The target was an HPt domain-containing protein from Bdellovibrio sp. NC01.

Target sequence: MHDPELLVTVEDLLRLRELDGGEMELMKSVSDYFFKTIFQDFERIQKLNEQEKLFEAQEEAHRLRASCLSLGLRPLGELFGAIEKNFVLWDEHGRREHLVRIEFCLNQSTKELSKVLESLLG

Starting nanobody binder, numbered sequentially along the chain: QVQLQESGGGLVQAGGSLRLSCAASAAIFRSNGMGWYRQAPGKERAAAAAATVGGSTRAADSVKGRFTISRDNAKNTVYLQMNSLKPEDTAVYYCAAADSEDPDKPYWGQGTQVTVSS

Predicted complex (target, then binder):
């Protein structure tokens, strides 16, 4: 109740360091790519929604969920997962409300990820 | 406890037809979009066809023109009519319904196997 859901699960980020033999290069590379691409990728989902290309939007959301989870962004990943599972089932209003929710969470998650990475990378 | 119950799967030769049925509780059926997802061997589950509460229907490009989704309000049942079946349609087919209260957890059926032999 007093413990809000964490936007970043640090253990997931540290798995990248484990894969990199204790180095931080993989973590930096994956996160840099994420920061460079995530807003454009989300915009692509918004465009697919506007075009009613909902099956394609679900496929893109599947990919974005995986990207989020690799960096410990579990709440954001779950929101993209909801697109993957539901977009073709929702009407336009429901899809629009969900995209607004993602936009908010995306902005908060990227800010928090930046703070955590600054702490870990020095 | 039973949310969605699929039926109608089975073995069929290529070019044949099957009709899948998914019975839902009245509460789920009347309030939510419903659809069919499928999981082919070695692949992830993907949407095949859906019908919204408002009556709009949609089908993935891979099945468009061959699969038709419909809703029967009297029976609280959604159907997937599958025509011109191909071996690549072989999959477990899952009925799904949106859950407006928990979008992370749509309702899922148990799945029904469709096998299309060449």
């Amino acid at each position: 109740m007093h413990d809000p859901e964490l936007l970043v699960t640090v253990e997931d980020l540290l798995r990248l360091r484990e894969l990199d033999g204790g180095e931080m290069e993989l973590m930096k590379s994956v996160s840099d790519y994420f920061f460079k691409t995530i807003f454009q990728d989300f915009e692509r989902i918004q465009k697919l929604n506007e075009q009613e290309k909902l099956f394609e939007a679900q496929e893109e959301a599947h990919r974005l969920r995986a990207s989020c989870l690799s960096l410990g962004l579990r709440p954001l990943g779950e929101l993209f997962g909801a697109i993957e599972k539901n977009f073709v089932l929702w009407d336009e209003h429901g899809r629009r409300e969900h995209l607004v929710r993602i936009e908010f969470c995306l902005n908060q998650s990227t800010k928090e990820l930046s703070k955590v990475l600054e702490s870990l990378l020095g | 406890q039973v949310q969605l119950q699929e039926s109608g799967g089975g073995l069929v030769q290529a070019g044949g037809s099957l009709r899948l049925s998914c019975a839902a509780s009245a509460a789920i059926f009347r309030s939510n979009g419903m659809g069919w997802y499928r999981q082919a061997p070695g692949k992830e589950r993907a949407a095949a066809a859906a019908a919204t509460v408002g009556g709009s229907t949609r089908a993935a490009d891979s099945v468009k023109g061959r699969f038709t989704i419909s809703r029967d309000n009297a029976k609280n049942t959604v159907y997937l009519q599958m025509n011109s079946l191909k071996p690549e349609d072989t999959a477990v087919y899952y009925c799904a319904a949106a859950d407006s209260e928990d979008p992370d957890k749509p309702y899922w059926g148990q799945g029904t196997q469709v096998t299309v032999s060449s």

All structures and binding outcomes here were computed, and none came from an assay.

## Variant 1

Binding was evaluated for aspartate in place of binder Gly35 (CDR1) and leucine in place of Ala98 (CDR3), which together were predicted to hurt it greatly. Both original residues lay by target Leu89, and the variant could not be placed reliably. A charge or extra bulk may have fitted poorly beside that leucine.

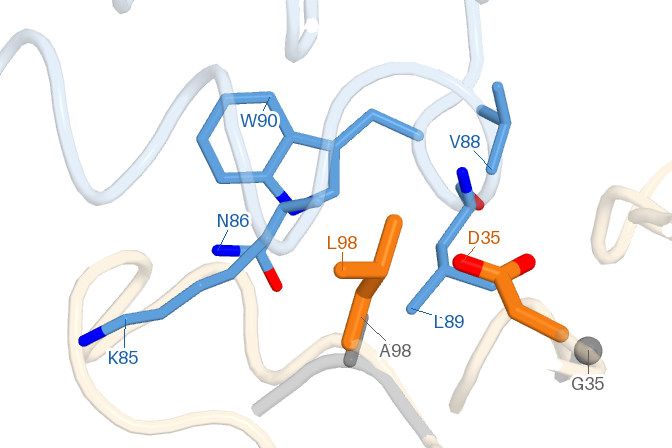
Leu98 and Asp35 are overlaid on the earlier pose near target Lys85, Val88 and Leu89, with old side chains gray, new ones orange and target residues blue. The close-ups each come from a single predicted structure, whose polar contacts are dashed; the description keeps to bonds found in a majority of the models.

## Variant 2

With serine in place of binder Gly33 and methionine in place of Thr52 (CDR2), predicted affinity was about unchanged. Both met target Leu89, the serine hydrogen-bonding to its backbone. Binder Arg58, however, lost its salt bridge to target Glu52, perhaps offsetting the gains. The starting sequence remained the working design.

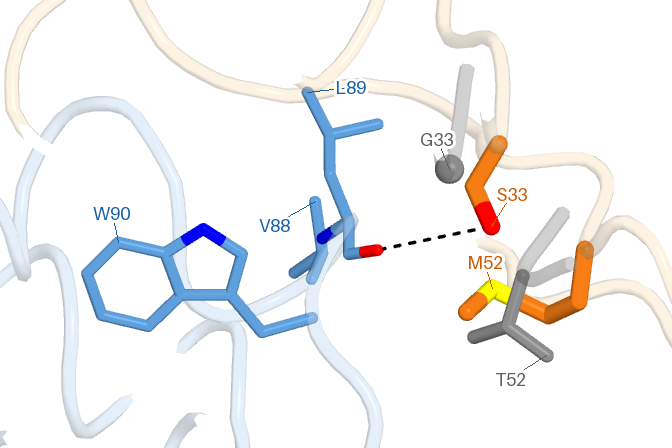
Met52 and Ser33 are shown with target Val88, Leu89 and Trp90.

## Variant 3

Serine in place of binder Gly54, serine in place of Asp99 and asparagine in place of Asp104 improved predicted binding. In CDR2, where glycine had made no lasting contact, Ser54 hydrogen-bonded to target Asp91 through both backbone and side chain. In CDR3, Ser99 only grazed target Asn86, while Asn104 removed a like-charge pairing with target Glu78 and bonded to the backbone of Ala82 instead of Lys85. The credit could not be divided, and all three were carried forward.

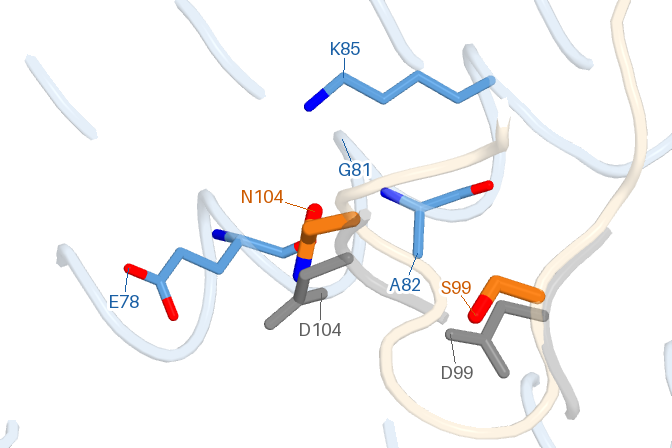
Asn104 and Ser99 are shown with target Glu78, Ala82 and Lys85.

## Variant 4

Isoleucine in place of binder Pro106, in CDR3, strengthened modelled binding. Proline had rested against target Lys85, whereas isoleucine only brushed Lys85, Asn86 and Leu89. The gain may have come from the loop resettling, since binder Ala98 now met target Asn86 and binder Ser100 met target Trp90. This became the working design.

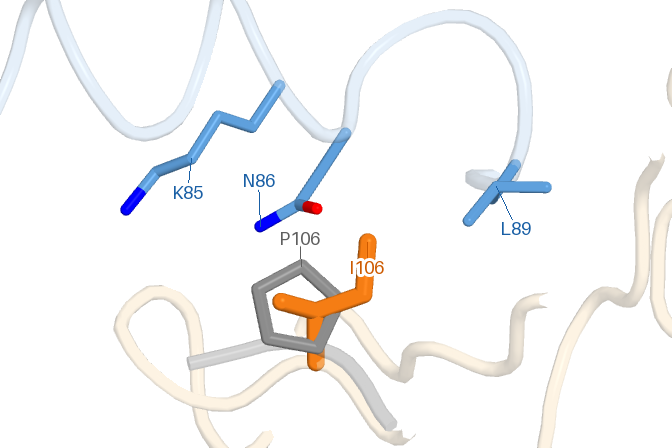
Ile106 is shown with target Lys85, Asn86 and Leu89.

## Variant 5

With asparagine in place of binder Ser54 and lysine in place of Arg58, both in CDR2, the predicted hold on the target was weaker. Asparagine lost the hydrogen bonds to target Asp91. Lysine kept the salt bridge to target Glu52 and contact with Phe55, but not arginine's bonds to the Val88 and Trp90 backbones. Positive charge alone apparently could not replace arginine's branched set of hydrogen-bond donors, though either substitution could have been responsible.

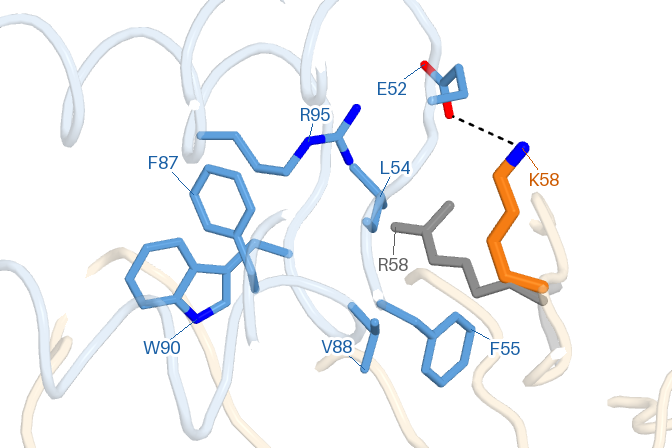
Lys58 is shown with target Glu52, Phe55, Val88 and Trp90.

## Variant 6

Against alanine in place of binder Gly33, tryptophan in place of Met34 and leucine in place of Ile106, the working design was predicted to be much the better binder. All three original residues had lightly touched target Leu89, and no dependable complex emerged. Position 34 usually faces a nanobody's core, so tryptophan may have disturbed CDR1.

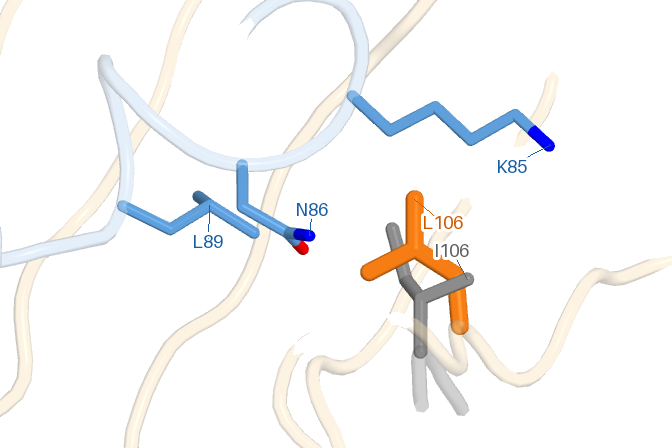
Leu106 is shown with target Lys85, Asn86 and Leu89.

## Variant 7

Binding was evaluated for asparagine in place of binder Ser99 and arginine in place of Lys105, which neither helped nor hurt in the prediction. Before and after, these CDR3 positions only skimmed target Trp90 and Asn86, respectively. Neither substitution was kept.

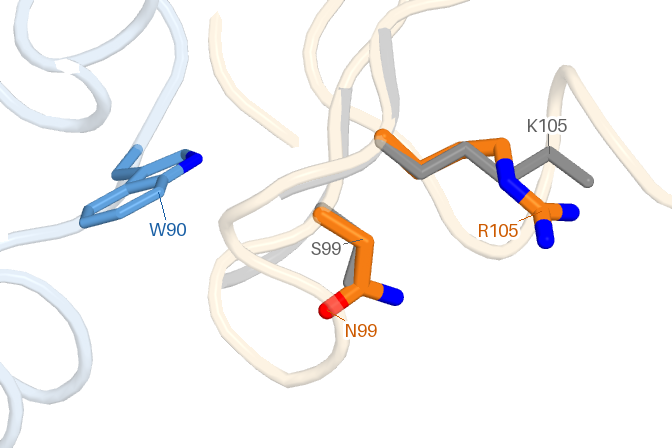
Asn99 and Arg105 are shown with target Trp90.

## Variant 8

Once the binder had glycine in place of Asn104 and valine in place of Ile106, expected affinity was about the same. Glycine gave up a faint contact with target Glu78, and valine still grazed target Asn86. The asparagine side chain had apparently contributed little. The working design stayed as it was.

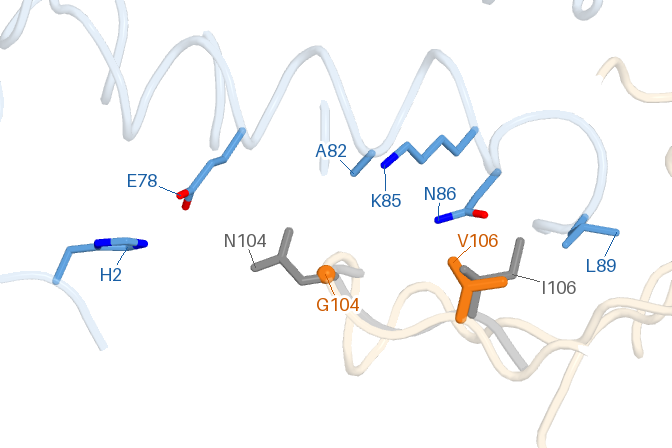
Val106 and Gly104 are shown with target Glu78, Lys85, Asn86 and Leu89.

## Variant 9

Arginine in place of binder Ser54, tryptophan in place of Arg58 and glutamate in place of Ser99 sharply weakened predicted binding. The modelled arrangement was uncertain. The variant had removed both the serine that bonded to target Asp91 and the arginine that bridged to target Glu52, a plausible cause of the loss.

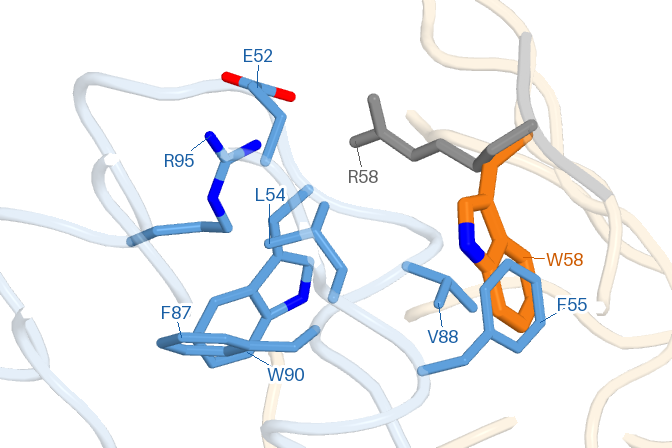
Trp58 is overlaid on the earlier pose near target Glu52, Phe55, Val88 and Trp90.

## Variant 10

Leucine in place of binder Ser100, in CDR3, greatly weakened computed binding. Serine had nestled against target Trp90 and Gly94, while leucine made no stable contact. Binder Thr52 also lost target Trp90, and binder Ala98 lost target Asn86. The larger, nonpolar side chain probably did not fit this spot and shifted the binder.

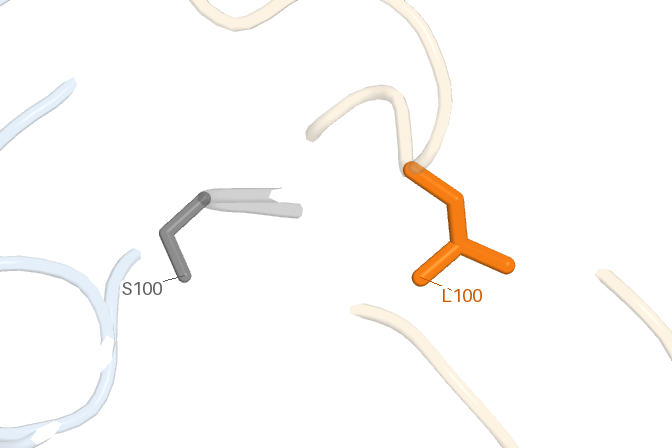
Leu100 is shown with the old binder overlaid on the new pose and no target residue near enough to draw.

## Variant 11

With threonine in place of binder Ser99, the predicted hold was essentially unchanged. Like serine, threonine made only glancing contact with target Trp90, so its extra methyl group seemed to add nothing. Serine was retained.

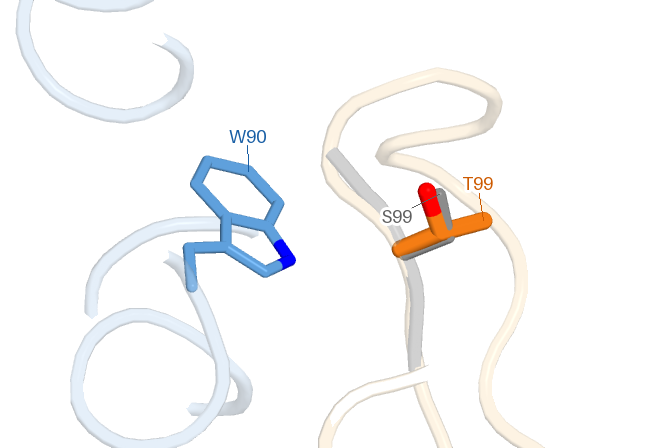
Thr99 is shown with target Trp90.

## Variant 12

Against leucine in place of binder Arg58, tyrosine in place of Ala59 and threonine in place of Ser100, the working design was modelled as the far stronger binder. The variant had no trustworthy placement. Leucine could not supply arginine's salt bridge or hydrogen bonds, and the other substitutions added bulk near target Phe55 and Gly94. Any of these might have mattered.

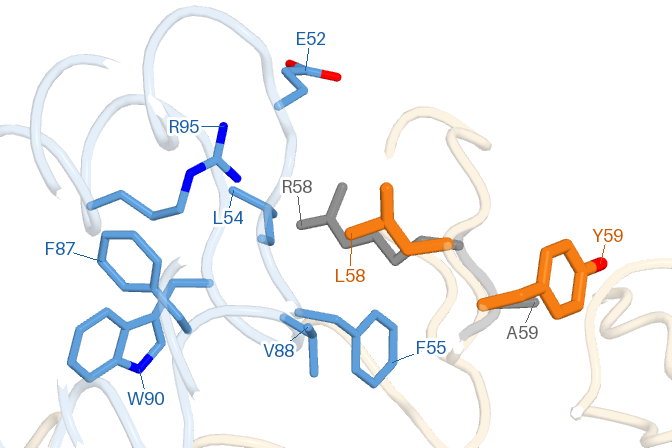
Leu58 and Tyr59 are shown with target Glu52, Phe55, Val88 and Trp90.

## Variant 13

Binding was evaluated for proline in place of binder Ala50, valine in place of Ser100 and tyrosine in place of Asn104, which were predicted to hurt it severely. No reliable complex was obtained. Proline may have distorted the strand that met target Val88, or valine may have crowded target Gly94. Tyrosine's own effect could not be judged.

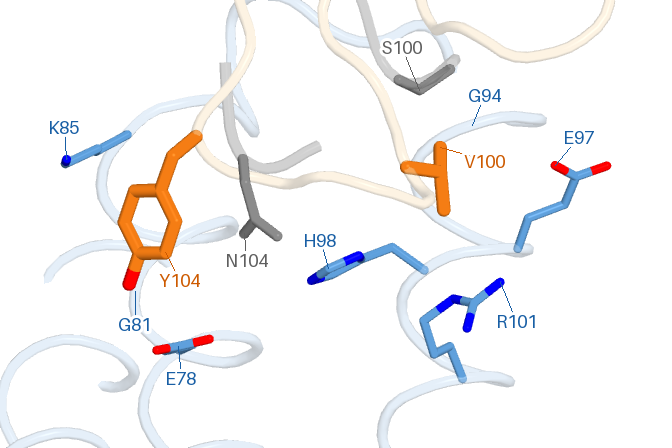
Tyr104 and Val100 are shown with target Glu78, Gly94 and His98.

## Variant 14

With phenylalanine in place of binder Asn104 and threonine in place of Ile106, predicted affinity was higher. Where asparagine had only grazed target Glu78, the aromatic ring lay across Glu78, Leu79 and Ala82, presumably burying nonpolar helix surface. Threonine leaned on target Lys85 and hydrogen-bonded to Asn86, both of which isoleucine had merely brushed. The pair entered the working design.

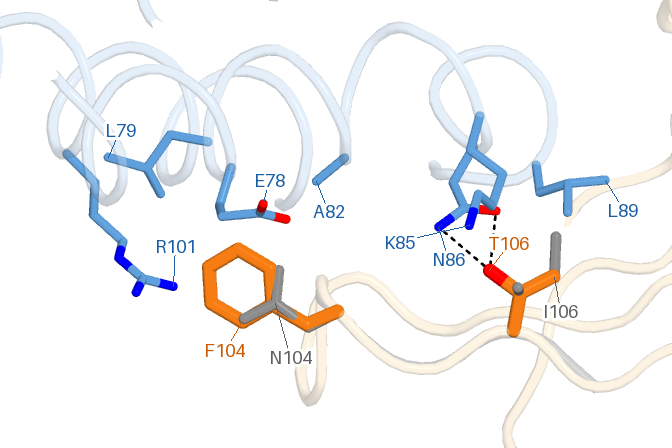
Phe104 and Thr106 are shown with target Glu78, Leu79, Ala82, Lys85 and Asn86.

## Variant 15

Glycine in place of binder Ala98 and isoleucine in place of Thr106 had no clear effect on predicted binding. Glycine loosened contact with target Asn86 and Leu89, while isoleucine sat against target Lys85 and Asn86 without a hydrogen bond. This suggested that Phe104 mattered more than threonine's bond, although the glycine clouded the comparison. Neither substitution was adopted.

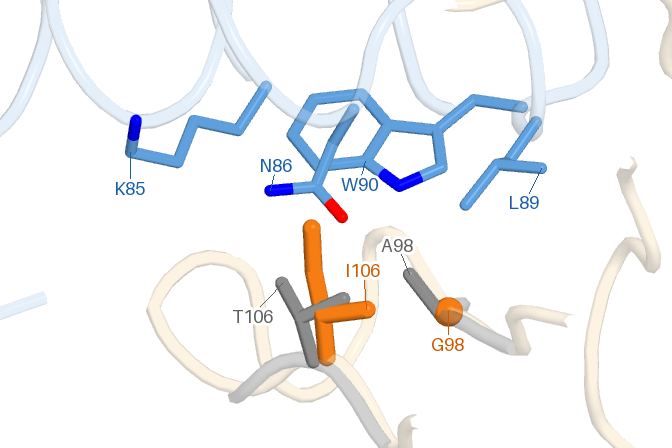
Gly98 and Ile106 are shown with target Lys85, Asn86 and Leu89.

## Variant 16

Arginine in place of binder Thr52 and asparagine in place of Pro103 greatly weakened modelled binding. Arginine gained a salt bridge to target Glu52 but approached the like-charged Arg95 and lost threonine's bond to Asp91. Asparagine bonded to target His98, without proline's backbone bond to Asn86. Binder Ser54 and Arg58 also lost hydrogen bonds, so the new contacts seemed to come at the expense of the CDR2 network.

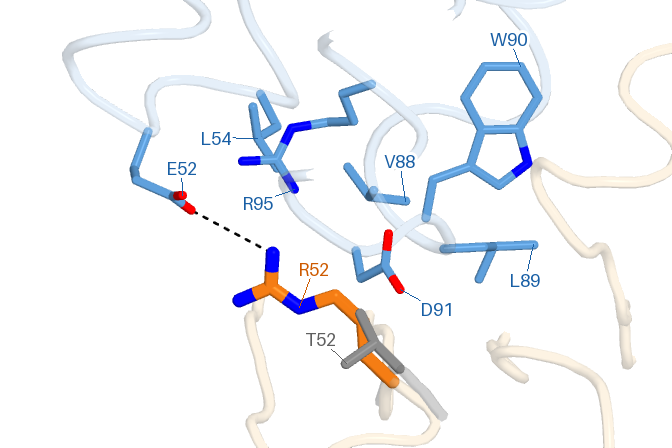
Arg52 is shown with target Glu52, Asp91 and Arg95.

## Variant 17

With valine in place of binder Gly35, histidine in place of Thr52 and leucine in place of Ala59, the predicted hold was far weaker. The complex could not be modelled with confidence. The original residues had sat by target Leu89, Asp91 and Phe55, respectively, and each replacement was larger, so crowding was possible but unproven.

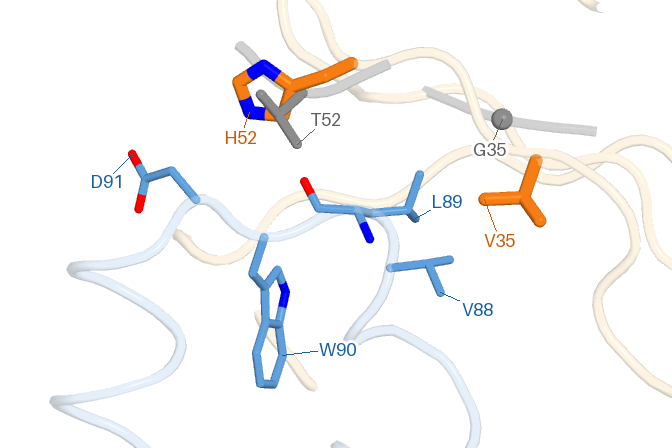
His52 and Val35 are shown with target Leu89, Trp90 and Asp91.

## Variant 18

Against phenylalanine in place of binder Thr106, the working design remained the better predicted binder. The ring touched target Lys85, Asn86 and Leu89, but the hydrogen bond to Asn86 disappeared and binder Phe104 lost target Ala82. Since isoleucine had been tolerated without that bond, bulk was the likelier problem.

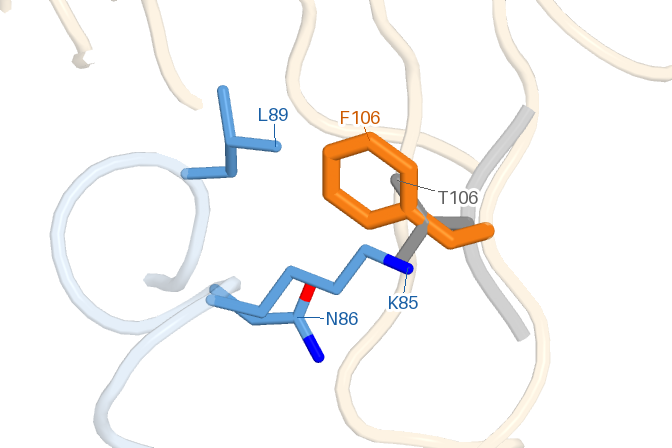
Phe106 is shown with target Lys85, Asn86 and Leu89.

## Variant 19

Binding was evaluated for alanine in place of binder Val53, aspartate in place of Ser100 and aspartate in place of Phe104, which were predicted to hurt it. Ala53 stayed peripheral, and Asp100 kept serine's contacts with target Trp90 and Gly94. Asp104 lost the ring's contacts with target Glu78, Leu79 and Ala82, making it the likeliest cause.

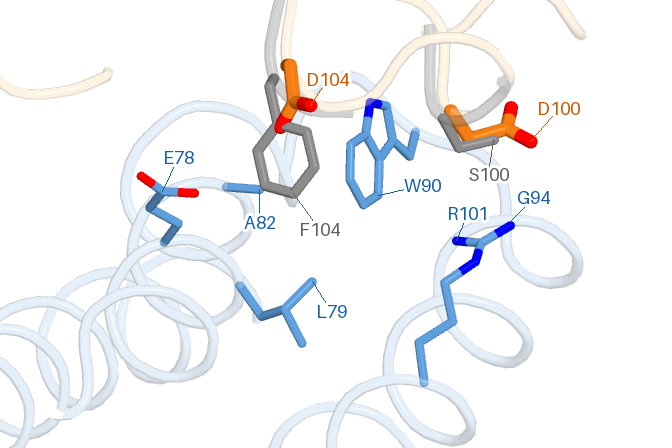
Asp100 and Asp104 are shown with target Glu78, Leu79, Ala82, Trp90 and Gly94.

## The final design

Variant 14 was the best overall, with a confidently modelled interface and far stronger predicted binding than the start. It differed by binder Ser54, Ser99, Phe104 and Thr106.

Final sequence: QVQLQESGGGLVQAGGSLRLSCAASAAIFRSNGMGWYRQAPGKERAAAAAATVSGSTRAADSVKGRFTISRDNAKNTVYLQMNSLKPEDTAVYYCAAASSEDPFKTYWGQGTQVTVSS

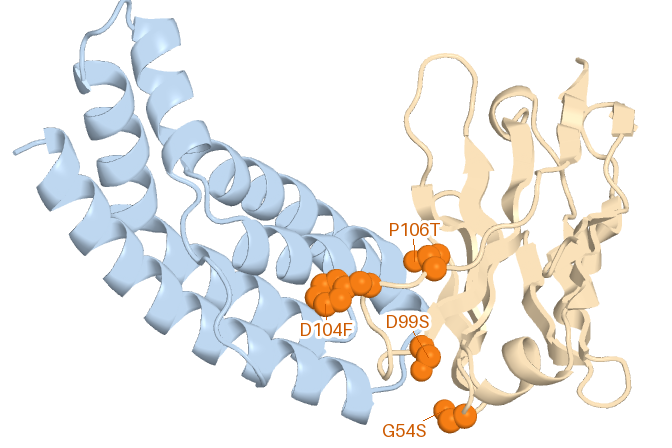
The whole final complex is shown with the target pale blue, the binder pale orange and side chains that differ from the start as orange spheres.

In CDR2, the predictions favored small hydroxyl residues at binder 52 and 54, bonding to target Asp91. They also favored arginine at binder 58, bridging to target Glu52, lying against Leu54 and Phe55, and bonding to the Val88 and Trp90 backbones. Binder Tyr37, Ala50 and Ala98 covered target Val88 and Leu89.

In CDR3, they favored serine at binder 100 against target Trp90 and Gly94, with binder Pro103 retained beside target Asn86 and His98. Phenylalanine suited binder 104, over target Leu79 and Ala82, and a modest branched residue, threonine or isoleucine, suited binder 106 beside target Lys85 and Asn86. Binder 99 and 105 tolerated conservative changes.

The clearest things to avoid were leucine at binder 100 and phenylalanine at 106. Replacing binder Arg58, enlarging Gly35, or placing arginine at 52 or aspartate at 104 also accompanied weaker predicted binding, though always alongside other substitutions.